Target: orotate phosphoribosyltransferase from Bacillota, possibly one domain of the full protein.

Target sequence: MFNQSFTVSYPKNPAINLKVVPGHFTTNHFHTNSYLDLDNLKSSATIARSVAVELAAPYLTDTPADTIVCMEGTEVVGAYLAQELMKKGIAYINQVKDIYVVTPASNVHRKLIFHSNTQELIVNRNIILLVSSISSGITLYGALDCLSYYGGRIVGISALFNAFPERHKHKIHSLFTNVNIPDYQIFSPSECPMCKAGYKLDAIIVHDGYIKIQ

Starting nanobody (VHH) sequence: QVKLEESGGGSVQTGGSLRLTCAASGRSVNDFNVGWFRQAPGKEREFVSGINVILIMRGYADSVKGRFTISRDNAKNTVDLQMNSLKPEDTAIYYCAAMDKLTRKFEVENIDYWGQGTQVTVSS

The predicted pose of the binder on its target:
Amino acid sequence: MFNQSFTVSYPKNPAINLKVVPGHFTTNHFHTNSYLDLDNLKSSATIARSVAVELAAPYLTDTPADTIVCMEGTEVVGAYLAQELMKKGIAYINQVKDIYVVTPASNVHRKLIFHSNTQELIVNRNIILLVSSISSGITLYGALDCLSYYGGRIVGISALFNAFPERHKHKIHSLFTNVNIPDYQIFSPSECPMCKAGYKLDAIIVHDGYIKIQ
Amino acid sequence: QVKLEESGGGSVQTGGSLRLTCAASGRSVNDFNVGWFRQAPGKEREFVSGINVILIMRGYADSVKGRFTISRDNAKNTVDLQMNSLKPEDTAIYYCAAMDKLTRKFEVENIDYWGQGTQVTVSS
């Protein structure tokens, strides 16, 4: 069946692609009709570098950045992004400084925190927030609240995939959106049409994939 | 029972466009996963495009992605295939196909109802 998994390529560089797996999936926050497999973009050194080139473009000439805060396993992409932003070039604004790459920790209540050794890289620093995917916005707002609490200034938000509505004044730069995956949808569990139709949950989406329910 | 009737086939030149319509009667297109298959001379029937009504997702064969668009009109009880940038390789008989909405795979053996087919010919 061609409603099974399929690949979506980034038009400017088709080596950058993701796999879409149709089904009835749940996260901690919502149900969705698609699992988005972004792992190759985060774990392949070659592809992650190409991803970083594309994500750096909107920042090169006008966005002073001190720290990249990486969420959801984006550290490899984040390291290459820092290097791309520091490259030499006419009018490139970050070419004479170092850019730090950090990941927040979680406490026992799963709140995002920065330990003392990394708080210096947040306080009064220009922050680019890098996330893997933005769907409901819950992870995004949790990260923004954390950075505000520690005194960071958000100068950019980048994602591999973004399905968050454009009702905010924040610009989110991303490789893939609903334009690339027009059928991607999320639902609250109480309003999920797949549940109402009697379609059983196929899997639980987790950090590095999914766990089948049967 | 549902009866499926295709229309909109014909002849066009390379680069042209056609719109196929599958009209369902007897039951709603929402009772089924509805799609299109095609069969070129000397070849087996192959999947082109389909709609999963419960997952709310459309699927396309790799050979037609970006050129073909499938859509459903509940008021007219039809499923359409808009075919753009046609190539000689798209020459085939196109069949409307319906299967139970809980069946996920568009494969010939899973199809419960077939239309009679409509010829599409793309010339050089």
């Amino acid at each position: 069946m061609f409603n099974q998994s399929f690949t979506v390529s980034y038009p400017k560089n088709p080596a950058i692609n993701l796999k879409v797996v149709p089904g009835h999936f749940t996260t901690n926050h919502f149900h969705t009709n698609s699992y988005l497999d972004l792992d190759n973009l985060k774990s392949s050194a070659t592809i992650a570098r190409s991803v970083a080139v594309e994500l750096a473009a909107p920042y090169l000439t006008d966005t002073p950045a001190d720290t990249i805060v990486c969420m959801e396993g984006t550290e490899v992409v984040g390291a290459y992004l820092a290097q791309e932003l520091m490259k030499k070039g006419i009018a490139y604004i970050n070419q004479v400084k170092d850019i730090y790459v950090v990941t927040p920790a979680s406490n026992v209540h799963r709140k995002l925190i920065f330990h003392s050794n990394t708080q210096e890289l947040i306080v009064n620093r220009n922050i680019i927030l890098l996330v893997s995917s933005i769907s409901s916005g819950i992870t995004l707002y949790g990260a923004l609240d954390c950075l505000s609490y520690y005194g960071g200034r958000i100068v950019g938000i980048s994602a591999l995939f973004n399905a968050f509505p454009e009702r905010h004044k924040h610009k989110i730069h991303s490789l893939f959106t609903n334009v690339n995956i027009p059928d991607y949808q999320i639902f609250s569990p109480s309003e999920c049409p797949m549940c109402k139709a009697g379609y059983k949950l196929d899997a639980i989406i987790v950090h590095d994939g999914y766990i089948k329910i049967q | 029972q549902v009866k499926l009737e295709e229309s909109g086939g014909g002849s066009v030149q390379t680069g042209g466009s056609l719109r196929l319509t599958c009209a369902a009667s007897g039951r709603s297109v929402n009772d089924f996963n509805v799609g299109w298959f095609r069969q070129a001379p000397g070849k087996e029937r192959e999947f082109v495009s389909g709609i999963n009504v419960i997952l709310i997702m459309r699927g396309y064969a790799d050979s037609v992605k970006g050129r073909f668009t499938i859509s459903r009109d509940n008021a007219k009880n039809t499923v359409d295939l808009q075919m753009n940038s046609l190539k000689p390789e798209d020459t085939a008989i196109y069949y409307c196909a319906a299967m139970d909405k809980l069946t996920r795979k568009f494969e010939v053996e899973n199809i419960d109802y077939w239309g009679q087919g409509t010829q599409v010919t793309v010339s050089s």

Residues are numbered sequentially along each chain shown, not by an antibody scheme. All structures and binding effects here are computed estimates, and only experiments could confirm them.

Consider R104W, which was predicted to worsen binding by a large margin against the starting design, the first running best. R104 sits in the binder's CDR3, where it packed against target residues M1 and Y199, hydrogen-bonded to Y199 and formed a salt bridge with target D202. Tryptophan is aromatic but uncharged, so it could not keep that salt bridge, a likely part of the loss. The model found no reliable placement for W104. The starting design stayed the running best.

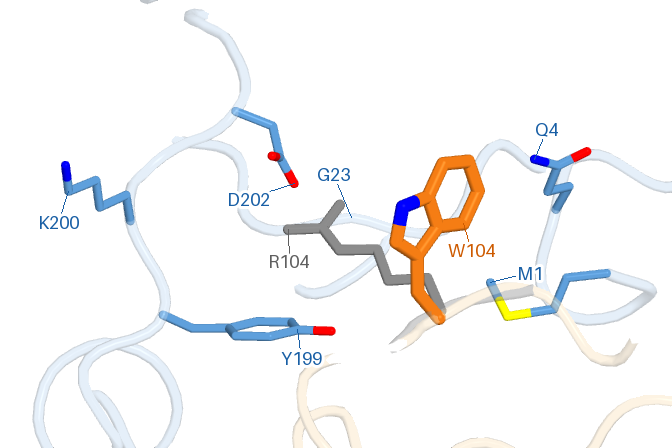
R104W with target residues M1, Q4, G23, Y199, K200 and D202; the old side chain is gray, the new one orange and the target blue. These views use one predicted model apiece and draw its polar contacts as dashes; the text follows the consensus of the predictions, so the two can differ.

Status of N52W with R104S: predicted affinity improved over the running best. N52, in CDR2, had only come near target Y199; W52 packed against target Q4 and P22. At 104, serine gave up the arginine's contacts with M1, Y199 and D202 but hydrogen-bonded to target N3. The binder also shifted in its modelled pose, with F47 now against Q4, M57 against S34, and D62 hydrogen-bonded to the backbone of T7. The broad tryptophan surface probably helped, but the two changes were not separated. Both were carried forward.

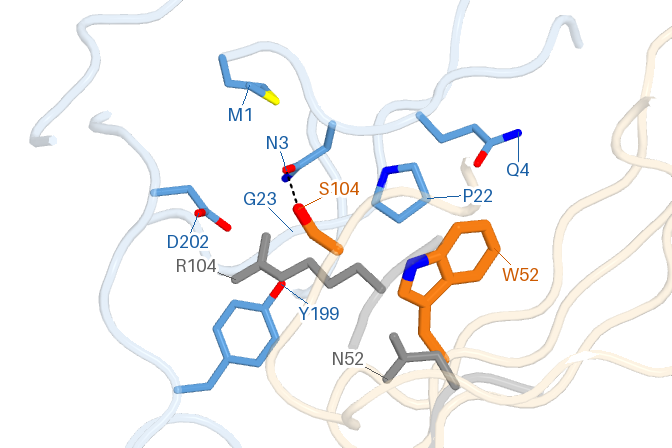
N52W and R104S, with target residues M1, N3, Q4, P22, G23, Y199 and D202.

Scored I54M with S104D. Predicted verdict: a large loss. I54 in CDR2 had packed against target M194, A197 and Y199, a largely nonpolar patch, while S104 in CDR3 held target N3. Neither new side chain could be placed with confidence. Aspartate brings a negative charge to a position near target D202, which may have repelled it, but the pair cannot show how much each change cost. The running best was kept.

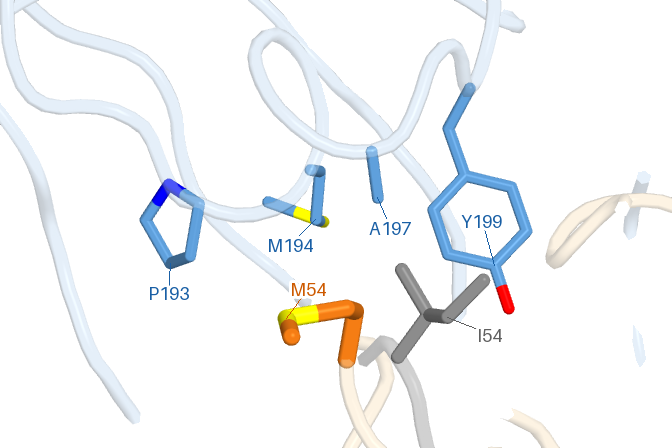
I54M, with target residues P193, M194, A197 and Y199.

Provided W52F and G59D were present, the binder's hold on the target was predicted to loosen greatly. Both positions are in CDR2. W52 had packed against target Q4 and P22; G59 had only come near target F6. Phenylalanine is still aromatic but smaller, and aspartate puts a charge beside a nonpolar residue, so either could have contributed. With no dependable pose for the pair, the blame stays shared. Neither change was kept.

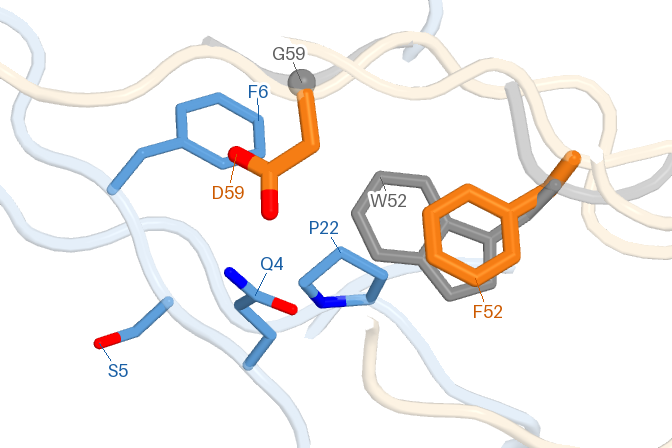
W52F and G59D laid onto the earlier pose, with target residues Q4, S5, F6 and P22.

Looked at K105W today. Predicted call: sharply reduces binding. K105, in CDR3, had packed against target Q4. The model could not settle the tryptophan that replaced it. Its bulk may have been hard to fit, though one lost contact with Q4 does not by itself explain so large a drop. The running best kept its lysine.

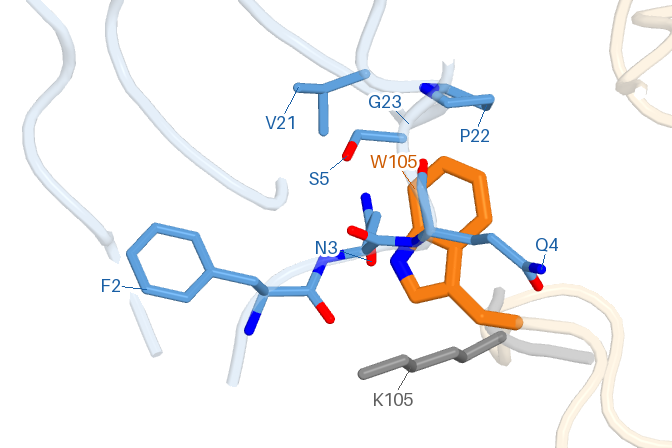
K105W laid onto the earlier pose, with target residues F2, N3, Q4, S5, V21, P22 and G23.

What was modeled in this case was R58D with G59L, and in the prediction it appeared to impair binding to the target severely. R58, in CDR2, had packed against target D183 and formed a salt bridge with it, alongside a hydrogen bond from the binder's own backbone. Aspartate reverses the charge, setting negative against negative, which is a likely cause of trouble. G59L added bulk near target F6 at the same time, so its share is unknown. No trustworthy pose emerged, and the running best stood.

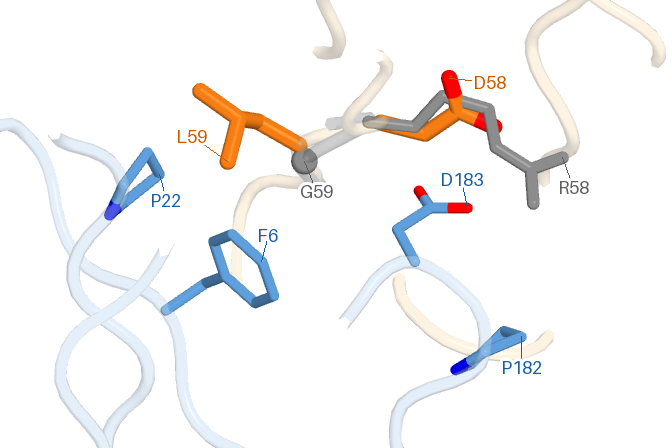
R58D and G59L laid onto the earlier pose, with target residues F6, P22, P182 and D183.

Consider S104L with F106L, which was predicted to worsen binding by a large margin. Both changes are in CDR3. S104 had hydrogen-bonded to target N3, and leucine's nonpolar side chain cannot. F106 had held target Q4 through its backbone, a bond that a new side chain need not break, so the contacts leave its part unexplained. Neither leucine had a confident placement. The candidate was set aside.

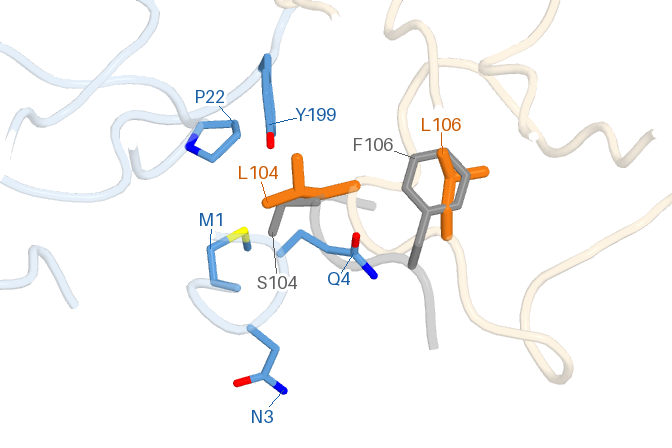
S104L and F106L, with target residues M1, N3, Q4, P22 and Y199.

Status of K101P: predicted affinity about the same as the running best. K101 lies in CDR3 and came near target Y199 without settling against it. P101 did likewise. With no firm contact made or lost, a flat result is unsurprising. The change was not carried forward.

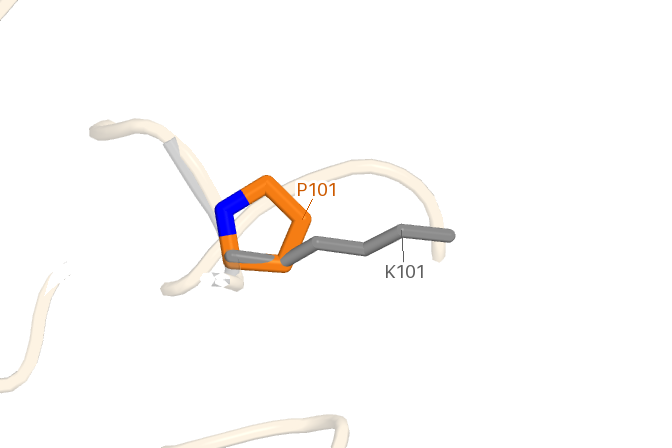
K101P, with no target residue close enough to be drawn.

Scored S104L. Predicted verdict: a loss. This candidate tested the CDR3 leucine without any change at 106. L104 packed against target Y199, a reasonable nonpolar contact, but the serine's hydrogen bond to target N3 was gone. Trading a polar contact for a greasy one apparently did not pay. This loss was smaller than that of the leucine pair, which suggests that F106L had added harm there. Serine stayed.

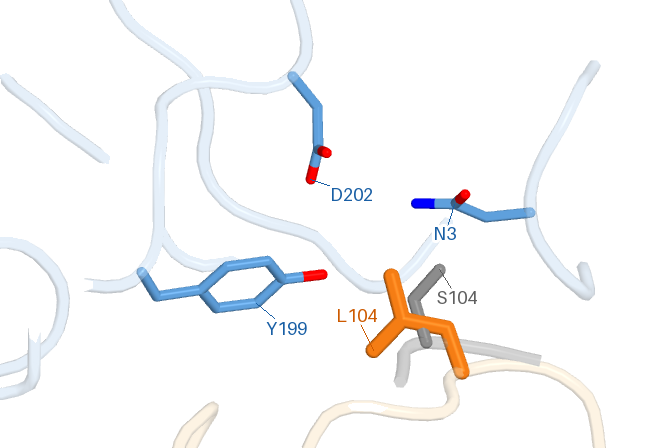
S104L, with target residues N3, Y199 and D202.

Provided I56M was present, the binder's hold on the target was predicted to tighten. I56, in CDR2, had hovered near target N33, D183, Q185, F187 and P193 without firm contact. M56 packed against F187 and P193. Methionine's long, flexible, nonpolar side chain plausibly reached these two nonpolar residues better than isoleucine did. As the only change made, it became part of the running best.

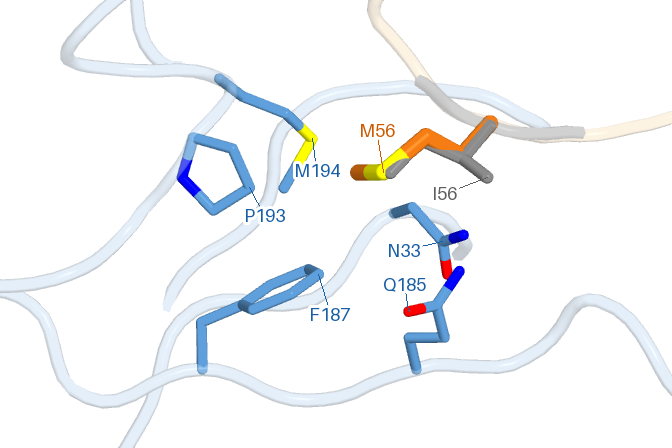
I56M, with target residues N33, Q185, F187, P193 and M194.

Looked at S104R with K105N today. Predicted call: enhances binding. In the running best, S104 now only skirted target Q4 and Y199, while K105 packed against Q4. R104 packed against target M1, F2 and Y199, hydrogen-bonded to the backbone of K200 and formed a salt bridge with D202. N105 packed against F2 and hydrogen-bonded to the backbone of N3; nearby, E107 gained a hydrogen bond to N3. The arginine's positive charge suits D202, but the two changes came together and share the credit. Both were carried forward.

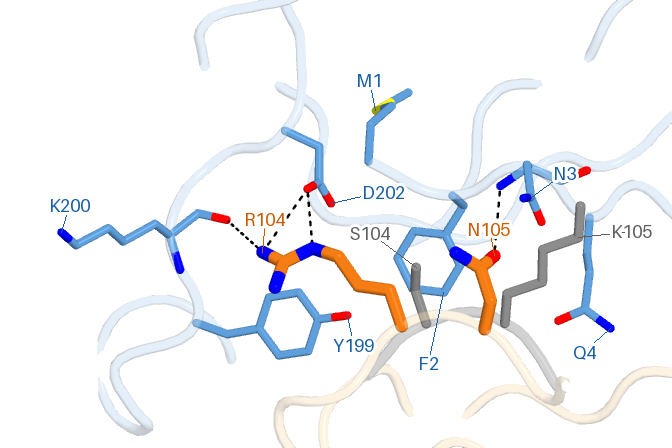
S104R and K105N, with target residues M1, F2, N3, Q4, Y199, K200 and D202.

What was modeled in this case was N30D, and it appeared to leave predicted binding about unaffected. N30, in CDR1, had no steady contact with the target, and neither did D30. M57 in CDR2 lost its packing against target P22, yet the prediction hardly moved. A charge that meets nothing probably has little to offer. The running best was unchanged.

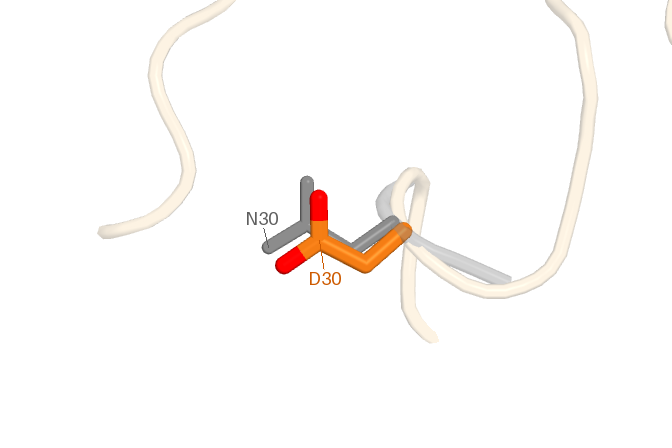
N30D, with no target residue close enough to be drawn.

Consider R104M, which was predicted to worsen binding. Methionine kept the CDR3 side chain's packing against target Y199 but lost M1, F2, the hydrogen bond to the backbone of K200 and the salt bridge with D202. L55 also lost its contact with target H24, and E107 its hydrogen bond to N3. Methionine is long but uncharged, so the missing salt bridge is a likely reason. Arginine stayed.

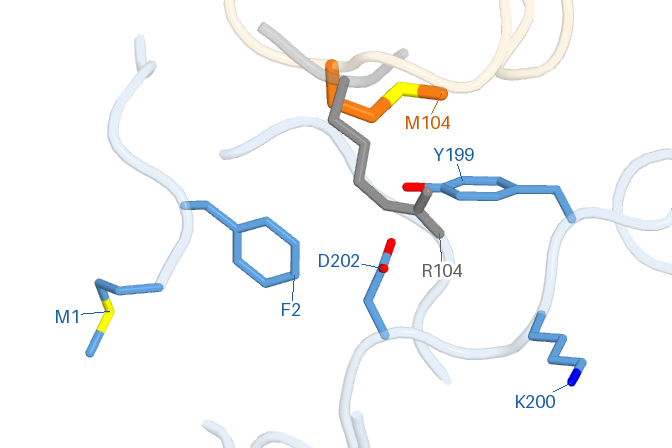
R104M, with target residues M1, F2, Y199, K200 and D202.

Status of G59Y with F106H: predicted affinity much diminished versus the running best. Y59, in CDR2, packed against target F2, Q4, F6 and P22 and hydrogen-bonded to the backbone of Q4 and S5, where glycine had merely come near F6. Meanwhile F47 and W52 lost F6, W52 also lost P22, and H106 in CDR3 lost the backbone hydrogen bond to Q4. The bulky tyrosine may have displaced W52. Still, the contacts do not fully account for the size of the drop, nor divide it between the changes. Neither was kept.

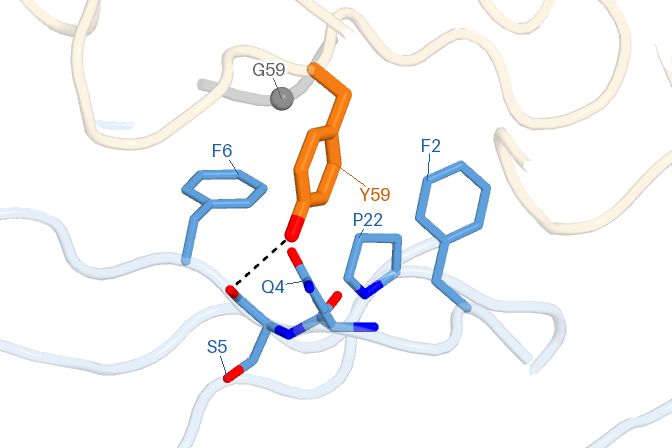
G59Y, with target residues F2, Q4, S5, F6 and P22.

Scored G59A with F106D. Predicted verdict: a large loss. G59 had only come near target F6, and F106 had held Q4 through its backbone. Alanine is a small addition; aspartate swaps an aromatic ring for a charge, the more drastic change chemically. Yet neither residue could be placed reliably, and the pair leaves the cause open. The running best held.

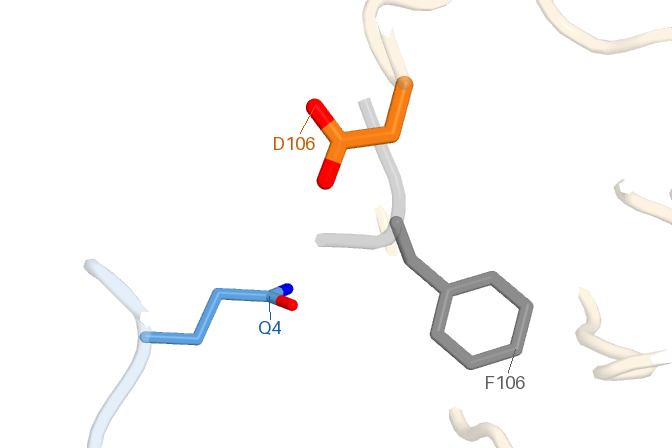
F106D laid onto the earlier pose, with target residue Q4.

Provided L55D was present, the binder's hold on the target was predicted to loosen greatly. L55, in CDR2, had packed against target F2, P22, G23, H24, M194 and Y199, with its backbone hydrogen-bonded to N33. Aspartate is shorter and charged, a poor match for this mostly nonpolar surrounding. No confident pose remained, and leucine was retained.

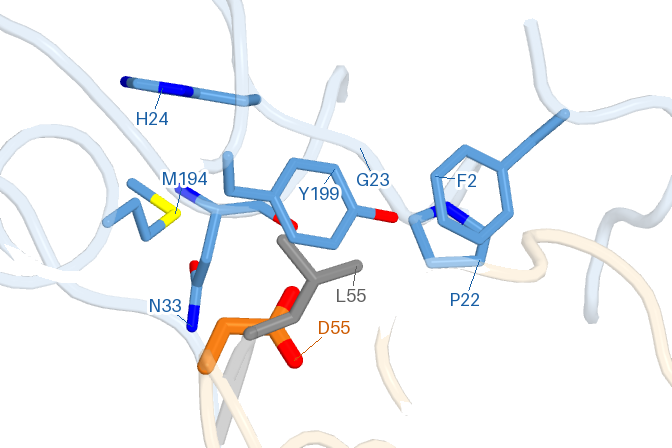
L55D laid onto the earlier pose, with target residues F2, P22, G23, H24, N33, M194 and Y199.

The overall best was therefore the candidate that introduced R104 and N105. It differs from the start by N52W, I56M and K105N, with R104 restored, and is predicted to bind far better.

Final sequence: QVKLEESGGGSVQTGGSLRLTCAASGRSVNDFNVGWFRQAPGKEREFVSGIWVILMMRGYADSVKGRFTISRDNAKNTVDLQMNSLKPEDTAIYYCAAMDKLTRNFEVENIDYWGQGTQVTVSS

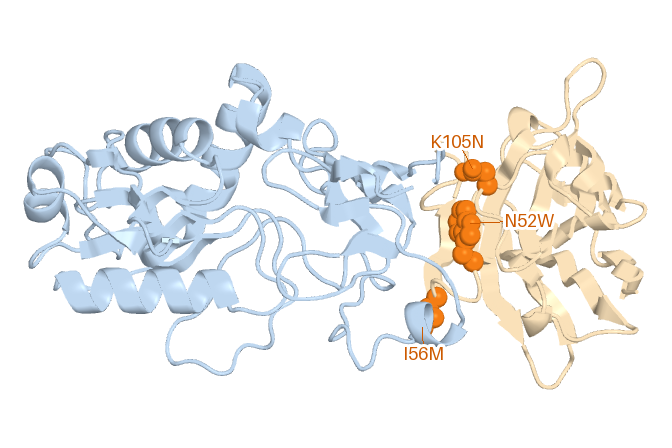
The whole final complex, with the target pale blue, the binder pale orange and the side chains that differ from the start as orange spheres.

The predictions favor a binder that meets this target with a nonpolar CDR2 and a polar, charged CDR3. In CDR2, L55 should stay nonpolar, since aspartate there was heavily penalized, and methionine at 56 suits F187. Tryptophan at 52 reaches F2, F6 and P22, though it was only ever tested alongside other changes. I54 covers M194, A197 and Y199 and is best left alone, with the caution that its one replacement came with S104D. R58 pairs with D183, so a positive charge makes sense there; its reversal fared badly, but alongside G59L.

In CDR3, position 104 favors arginine, which reaches D202, Y199 and the backbone of K200. Serine was tolerated in company with W52, while leucine and methionine each lost ground alone. At 105, asparagine worked beside R104, and tryptophan is best avoided. Changes at G59 and F106 always came in combinations that scored much worse, so keeping both is the cautious choice. Positions 30 and 101, which lack firm contacts, offered nothing in the single change tried at each.